# Designing a minibinder against ribosomal protein bS6

The target is the bacterial small ribosomal subunit protein bS6.

Target sequence: MRSYELMIIHRPELAEADVRTAVGQAEQALKANGAEITNTEFWGKRRFAYEIDHLNEGYYSVLAFNAEGGASDQVERALSISDAVVRHKVIRMDNRKRVPSA

Starting binder: MSRRELRELIRRSRRELRRLQKFTTPRAIVFIKVFRAVLNAMERELPSSGTEVYRIVKAVSRQYGMSPAEAAELYLLISRVYDAVMQ

Co-folded model of the target and the binder:
């Protein structure tokens, strides 16, 4: 069991309600794959420091969760093919002991 | 990540850093400065995983007073370069 963060940037032209729905769908998919959601942050539409894919803004979201390895694989694949998603990344948080759950 | 892969990550990330220098807003100037500081820290600390890279990004960004969202933006840029290196 390790701690992770899933970061997502959604396109700025989407309605905020649709982005919140998409984030909720990602949250539910993580749960369906055995993750325990510890925090969900929706930071709203923000300007980027630089241009990304010809965009100057987008919606930022962060999902914190605990899971076994591989639990985010399906969600990451879905986000990769979504036309609504500008960027996404799962980050494993530092586990000082790095001891397997066995 | 091997030492060879880290060198390639840093090399390609410096190329991205040069590309960003055309952006001259105050936010872009600060972002570029922090990006350079992160790459310098990576050369010193020799991270071996994306987790260690993210830790460096967060620590350097905090030193420069960048928001968590801006730190995430920087990490996402570096992680895209990393993915290209690892193909």
């Amino acid at each position: 069991m390790r701690s992770y963060e899933l970061m997502i940037i959604h396109r700025p032209e989407l309605a905020e309600a649709d982005v919140r729905t998409a984030v909720g769908q990602a949250e539910q998919a993580l749960k369906a794959n055995g993750a325990e959601i510890t925090n969900t942050e929706f930071w709203g539409k923000r300007r980027f420091a630089y241009e990304i894919d010809h965009l100057n803004e987008g919606y930022y979201s962060v999902l914190a969760f605990n899971a076994e390895g591989g639990a985010s694989d399906q969600v990451e694949r879905a986000l990769s093919i979504s036309d609504a998603v500008v960027r996404h990344k799962v980050i494993r948080m530092d586990n000082r002991k790095r001891v397997p759950s066995a | 990540m091997s030492r060879r892969e880290l060198r390639e990550l840093i090399r390609r990330s410096r190329r991205e850093l040069r590309r960003l220098q055309k952006f001259t807003t105050p936010r872009a100037i600060v972002f570029i400065k922090v990006f350079r500081a992160v790459l310098n820290a990576m050369e010193r600390e020799l991270p071996s995983s994306g987790t260690e890279v993210y830790r460096i990004v967060k620590a350097v960004s905090r030193q420069y007073g960048m928001s968590p969202a801006e730190a995430a933006e920087l990490y996402l840029l570096i992680s895209r370069v990393y993915d290209a290196v690892m193909q």

All structures and outcomes here are computed predictions, and none has been checked in the lab.

## Around the target's Tyr50 loop and neighboring strands

What does L20M+L77P+S79L do to the starting binder, which is the reference until a mutant outranks it? Binder Leu20 and Leu77 rest against target Tyr50, while binder Ser79 grazes target Lys89.

Result: Computed binding goes down sharply, and no reliable complex is predicted. A proline inside the binder's fourth helix probably disrupts it, though the three mutations cannot be judged separately.

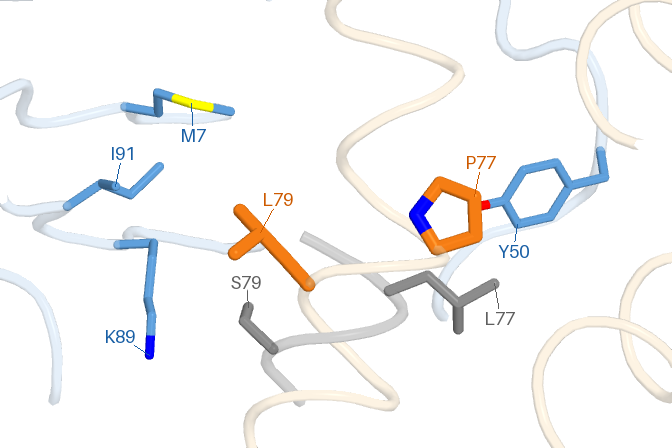
S79L and L77P near target Met7, Tyr50, Lys89 and Ile91, with old side chains gray, new ones orange and target residues blue. Here and below, any dashes link polar atoms that lie close in one sampled model; the text counts only contacts that most of the models share.

What happens with R27E, where binder Arg27 hydrogen-bonds to the backbone of target Arg47?

Result: The mutant is a poorer predicted binder, with an uncertain placement. Glutamate cannot donate that bond, and its negative charge may be unwelcome beside backbone carbonyls.

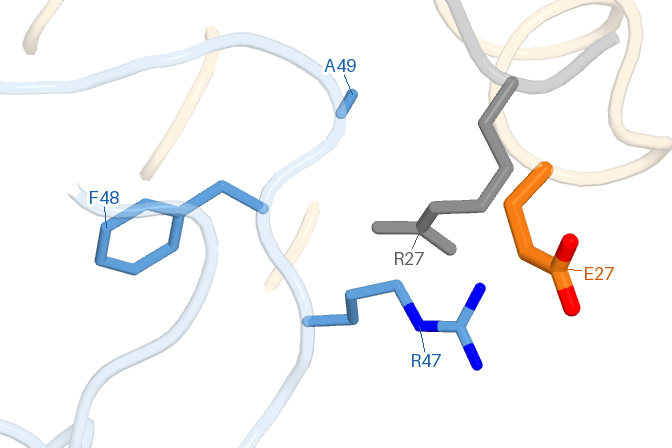
R27E beside target Arg47, Phe48 and Ala49.

How does F31S+Y75M+L77A fare? Binder Phe31 covers target Ala49 and Tyr50, binder Tyr75 meets target Lys89 and Ile91, and binder Leu77 touches target Tyr50.

Result: Computed binding drops steeply, leaving no convincing complex. Shrinking three large side chains probably removes too much nonpolar surface.

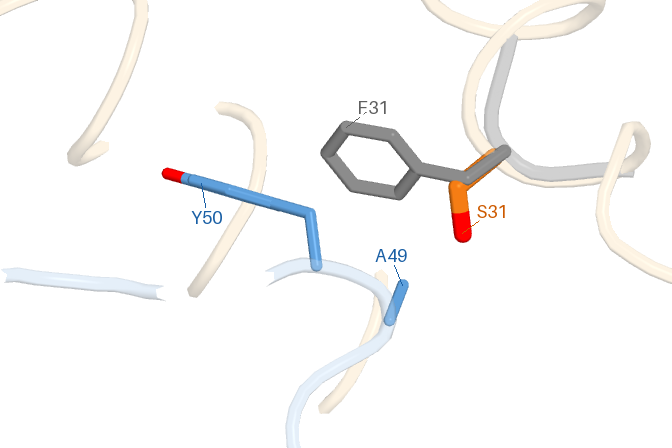
F31S, overlaid on the reference's pose, with target Ala49 and Tyr50.

What about A72E, at a binder alanine that sits against target Met7?

Result: This is a far poorer predicted binder, with no settled position on the target. A longer, charged side chain is likely hard to bury beside methionine.

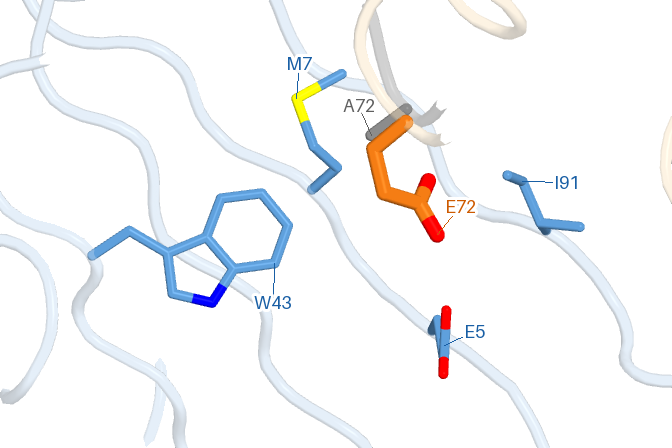
A72E among target Glu5, Met7, Trp43 and Ile91.

What does F31Y do by adding a hydroxyl to the binder ring that covers target Ala49 and Tyr50?

Result: Computed binding goes down. The modelled complex is too uncertain to show why, but the site may lack room or a partner for a polar tip.

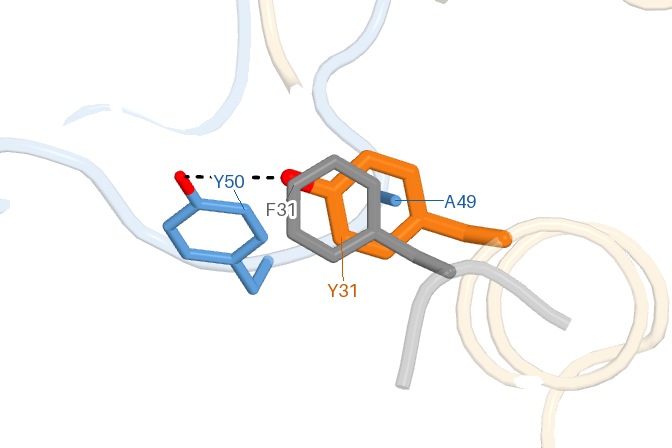
F31Y next to target Ala49 and Tyr50.

What follows from E73Q? Binder Glu73 contacts target Phe48, Ala49, Tyr50 and Tyr60, hydrogen-bonding to Tyr60 and the Ala49 backbone.

Result: Computed binding goes up sharply, and this mutant becomes the reference. Gln73 nestles against target Phe48, Tyr50 and Ile52 and hydrogen-bonds to the backbone of both Ala49 and Tyr50. Its neutral amide can donate as well as accept, which probably suits this backbone and avoids burying a charge. The gain comes even though binder Arg27 loses its bond to target Arg47 and binder Leu77 leaves target Tyr50.

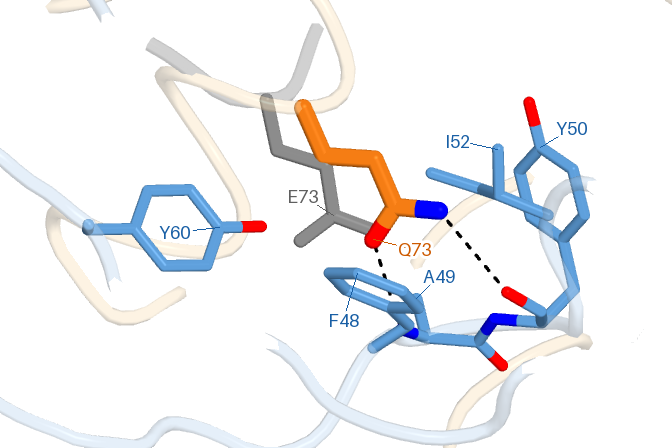
E73Q with target Phe48, Ala49, Tyr50, Ile52 and Tyr60.

How does L20Y play out, given that binder Leu20 leans on target Tyr50?

Result: The mutant is a much poorer predicted binder. Tyr20 touches and hydrogen-bonds to target Tyr50, but binder Phe23 loses target Tyr50 and Glu51, and binder Arg27 loses target Ala49. The bulky ring seems to displace its neighbors, costing more than the new bond returns.

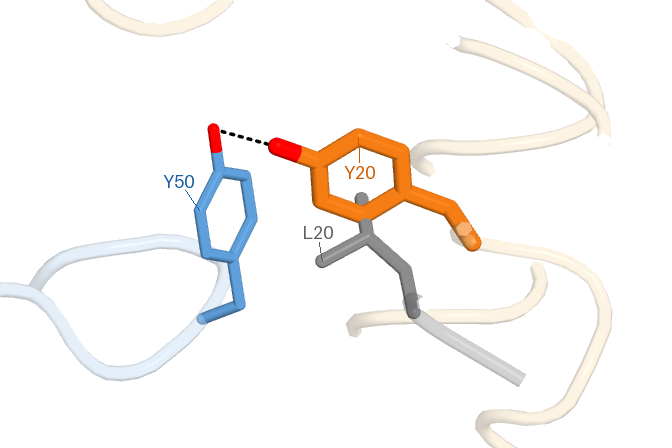
L20Y beside target Tyr50.

What is the effect of E70H, where binder Glu70 lies against target Ala49?

Result: Computed binding goes up, and E70H joins E73Q in the reference. His70 keeps the Ala49 contact and adds a hydrogen bond to the backbone of target Arg47. Trading an acid for a possible donor likely suits this stretch, although binder Leu76 loses touch with target Lys89.

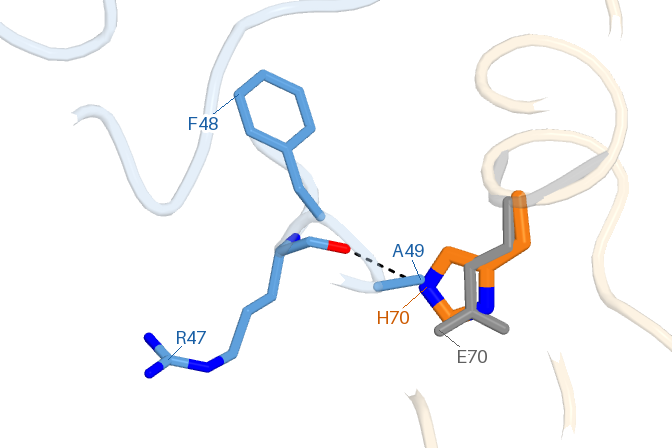
E70H alongside target Arg47, Phe48 and Ala49.

What does Q73V change? Binder Gln73 touches target Phe48, Ala49, Tyr50 and Ile52 and bonds to that loop's backbone.

Result: Computed binding falls a long way, and the binder cannot be placed reliably. Valine's short side chain makes no hydrogen bonds, and its branching suits helices poorly; both probably matter.

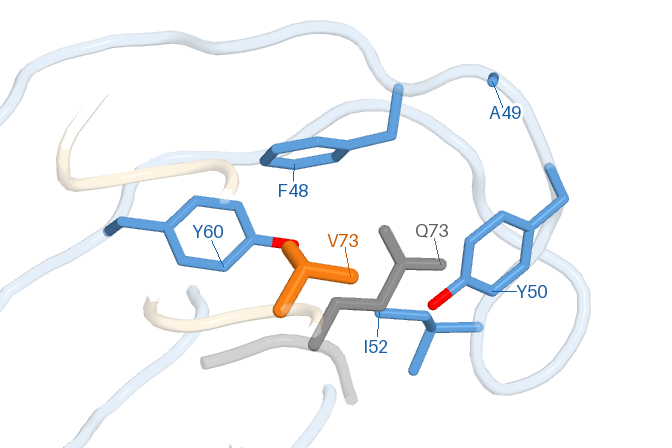
Q73V amid target Phe48, Ala49, Tyr50, Ile52 and Tyr60.

How does A69H compare? Binder Ala69 meets target Trp43, Arg46 and Tyr60, and its backbone hydrogen-bonds to that tyrosine.

Result: Computed binding is about the same, so the reference stays. His69 keeps those contacts and bonds to the target's Arg47 backbone, while binder His70 gains a bond to the target's Ala49 backbone. The new bonds may only repay the cost of shedding water.

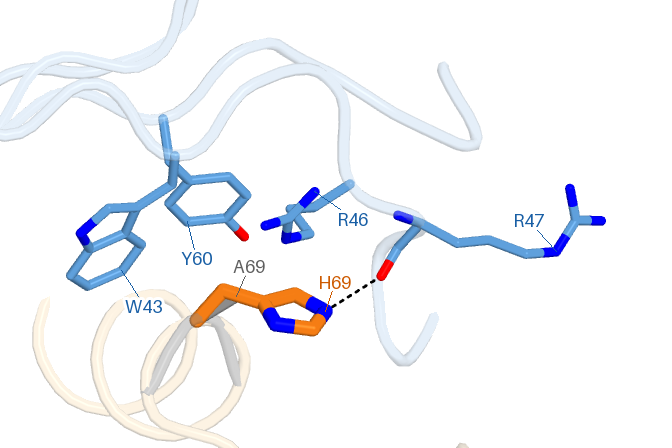
A69H with target Trp43, Arg46, Arg47 and Tyr60.

What if F31M replaces the binder ring over target Ala49 and Tyr50 with a flexible chain?

Result: Computed binding holds steady, and the reference keeps Phe31. Met31 reaches the same residues, suggesting that nonpolar bulk matters more here than aromaticity.

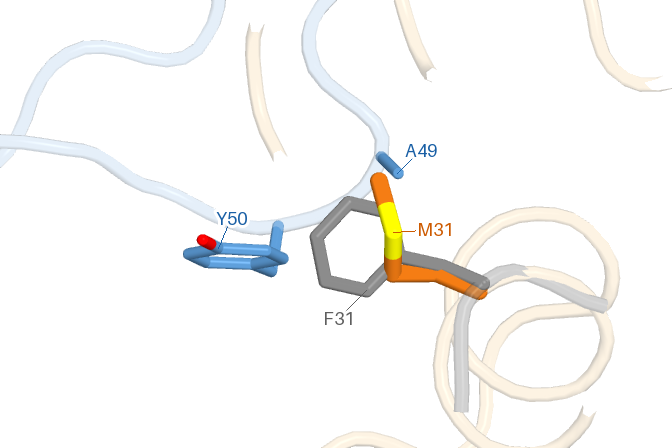
F31M against target Ala49 and Tyr50.

## Across the target's sheet and its flanking loops

What comes of H70V+Q73A+L76S? Binder His70 and Gln73 bond to the target backbone at Arg47, Ala49 and Tyr50, and binder Leu76 contacts target Ile9 and Arg87.

Result: This mutant is a far poorer predicted binder, with no dependable docking. It gives up both the side chains that grip that backbone and a nonpolar contact with the sheet, and any of these losses could contribute.

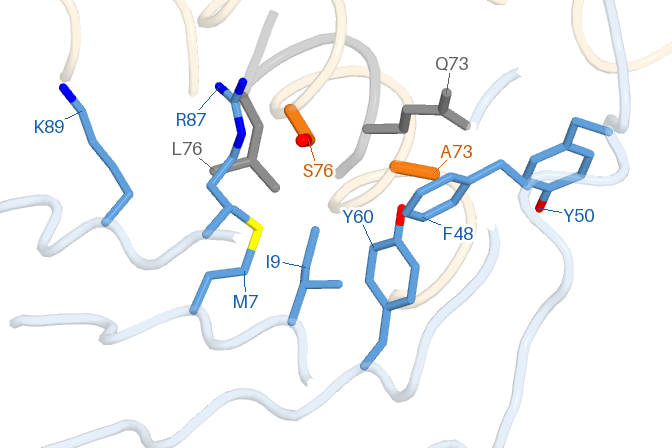
Q73A and L76S with target Met7, Ile9, Phe48, Tyr50, Tyr60, Arg87 and Lys89.

Where does F23Y+G50E+Y75F land? Binder Phe23 touches target Tyr50, binder Gly50 has no consistent partner, and binder Tyr75 rests on target Ile91.

Result: It is a better predicted binder, and all three mutations enter the reference. Tyr23 reaches target Glu51 as well as Tyr50. Binder Glu50 forms a salt bridge with target Lys89 and touches Ile91, while binder Phe75 spans target Met7 and Ile91. Target Lys89 also gains a contact with binder Leu76 and a hydrogen bond with binder Ser79. Charge pairing and fuller packing plausibly help, but no single mutation can take the credit.

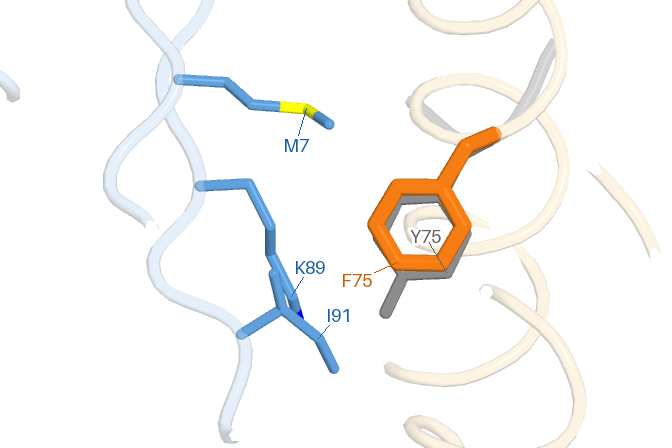
Y75F near target Met7, Lys89 and Ile91.

What happens with L20P+F75V+R80M? Binder Leu20 meets target Tyr50, binder Phe75 covers target Met7 and Ile91, and binder Arg80 lies against the similarly charged target Arg87.

Result: Computed binding goes down heavily. Pro20 and Met80 make no lasting contact, and Val75 keeps only target Met7. Target Glu5 loses its hydrogen bond with binder Tyr54, though it gains a salt bridge with binder Lys58. Thinner packing and a proline in the first helix probably outweigh any relief of charge repulsion.

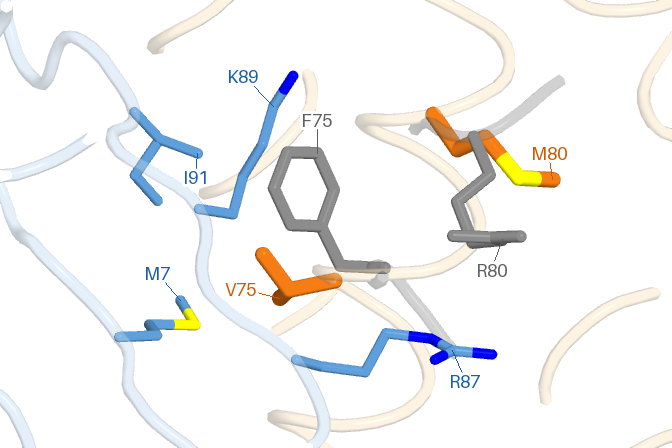
F75V and R80M with target Met7, Arg87, Lys89 and Ile91.

How does Y23F+Y54S+Q73L fare? Binder Tyr23 touches target Tyr50 and Glu51. Binder Tyr54 bonds to target Glu5 and covers Met7, Ile91 and Met93, while binder Gln73 holds the target's loop backbone.

Result: The mutant is a much poorer predicted binder. Phe23 retains only target Tyr50, Ser54 just brushes target Ile91, and Leu73 meets target Phe48 and Leu55 without the backbone bonds. The interface likely suffers at both loop and sheet, despite some new contacts elsewhere.

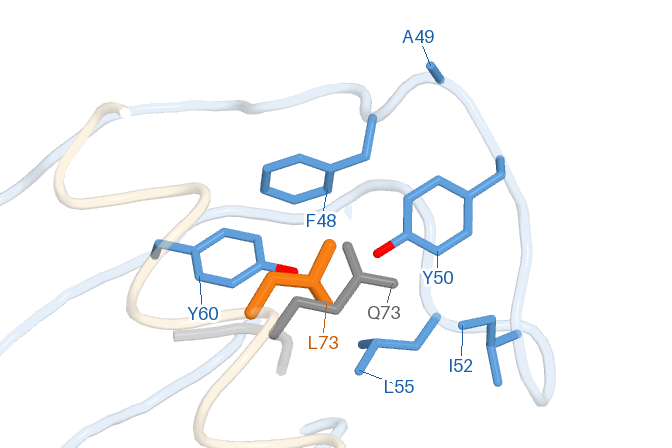
Q73L among target Phe48, Ala49, Tyr50, Ile52, Leu55 and Tyr60.

What does L20I+F31M+R55K do? Binder Leu20 and Phe31 sit on the target's Tyr50 loop, and binder Arg55 forms a salt bridge with target Asp94.

Result: Computed binding is essentially unchanged, and the reference stands. Ile20 and Met31 preserve the loop contacts, while Lys55 loses the bridge and only skims target Met93 and Asn95. That bridge may add little, unless the other mutations offset its loss.

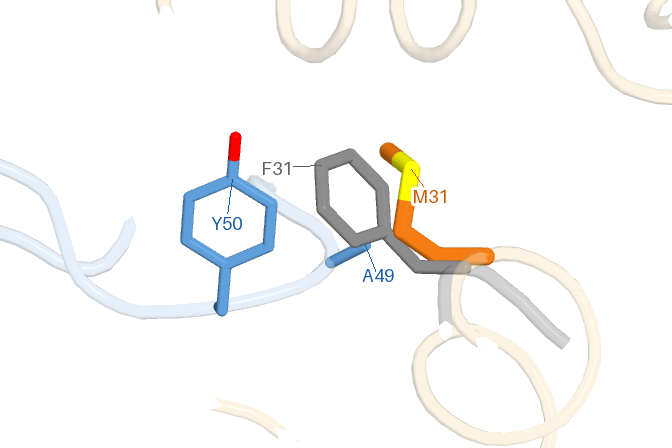
F31M beside target Ala49 and Tyr50.

What about R27M, now that binder Arg27 lies against the positively charged target Arg47?

Result: This is a comparable predicted binder and is not carried forward. Met27 touches target Ala49 instead, perhaps trading lost contact for less repulsion. Arginine therefore looks dispensable in this reference, and the earlier glutamate may have suffered mainly from its charge.

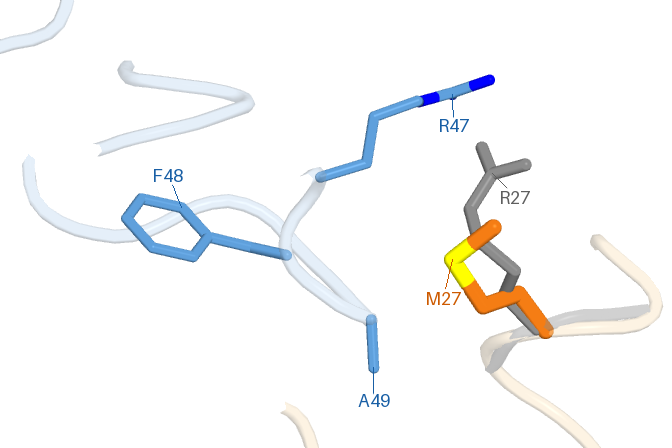
R27M near target Arg47, Phe48 and Ala49.

What is the effect of A72S, with binder Ala72 now resting on target Tyr60?

Result: Computed binding stays level, so Ala72 remains. Ser72 keeps the same contact. Set beside A72E, this suggests that a small hydroxyl fits where a long, charged side chain does not.

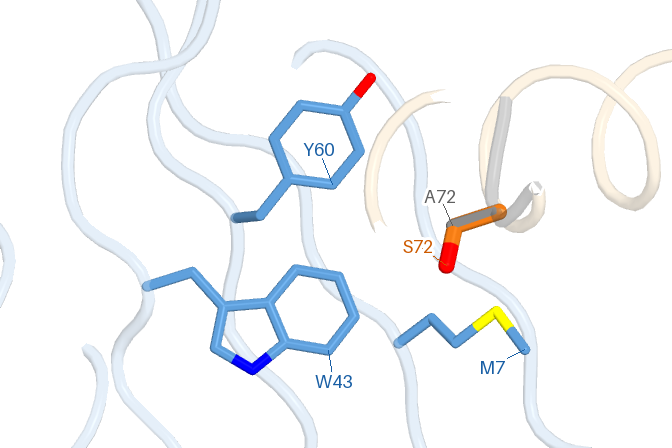
A72S with target Met7, Trp43 and Tyr60.

## The interface as a whole

The top design carries F23Y+G50E+E70H+E73Q+Y75F and is a far better predicted binder than the start, with a confidently modelled interface.

Its sequence: MSRRELRELIRRSRRELRRLQKYTTPRAIVFIKVFRAVLNAMERELPSSETEVYRIVKAVSRQYGMSPAHAAQLFLLISRVYDAVMQ

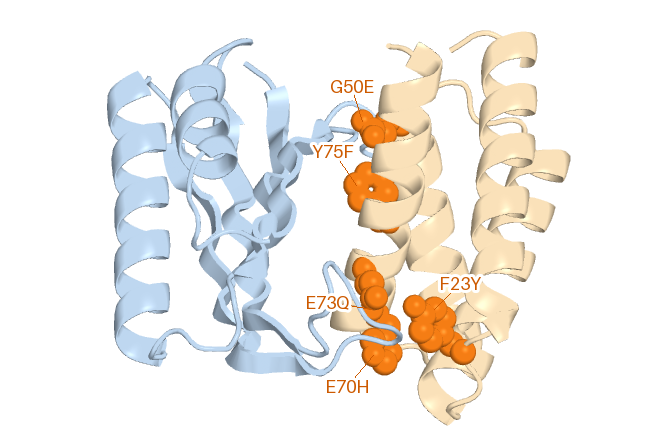
The whole final complex, with the target pale blue, the binder pale orange and side chains that differ from the start as orange spheres.

The predictions favor a binder that hydrogen-bonds to the target backbone from Arg47 to Tyr50. Binder Gln73 has the strongest support, followed by His70, each outranking glutamate as a single mutation. Around target Tyr50, they favor nonpolar side chains: leucine or a similar residue at binder position 20, and phenylalanine or methionine at 31. Position 72 suits something small, either alanine or serine.

On the sheet, the favored design covers target Met7, Ile9 and Ile91 with binder Tyr54, Phe75 and Leu76, and surrounds target Lys89 with binder Glu50, Ser79 and Asp83. These preferences are less certain, since they rest on modelled contacts and combined mutations.

In the binder, the predictions argue against glutamate at 27, 70, 72 or 73, tyrosine at 20 or 31, and nonpolar replacements for Gln73. Prolines within helices and smaller side chains over the sheet are probably also best avoided.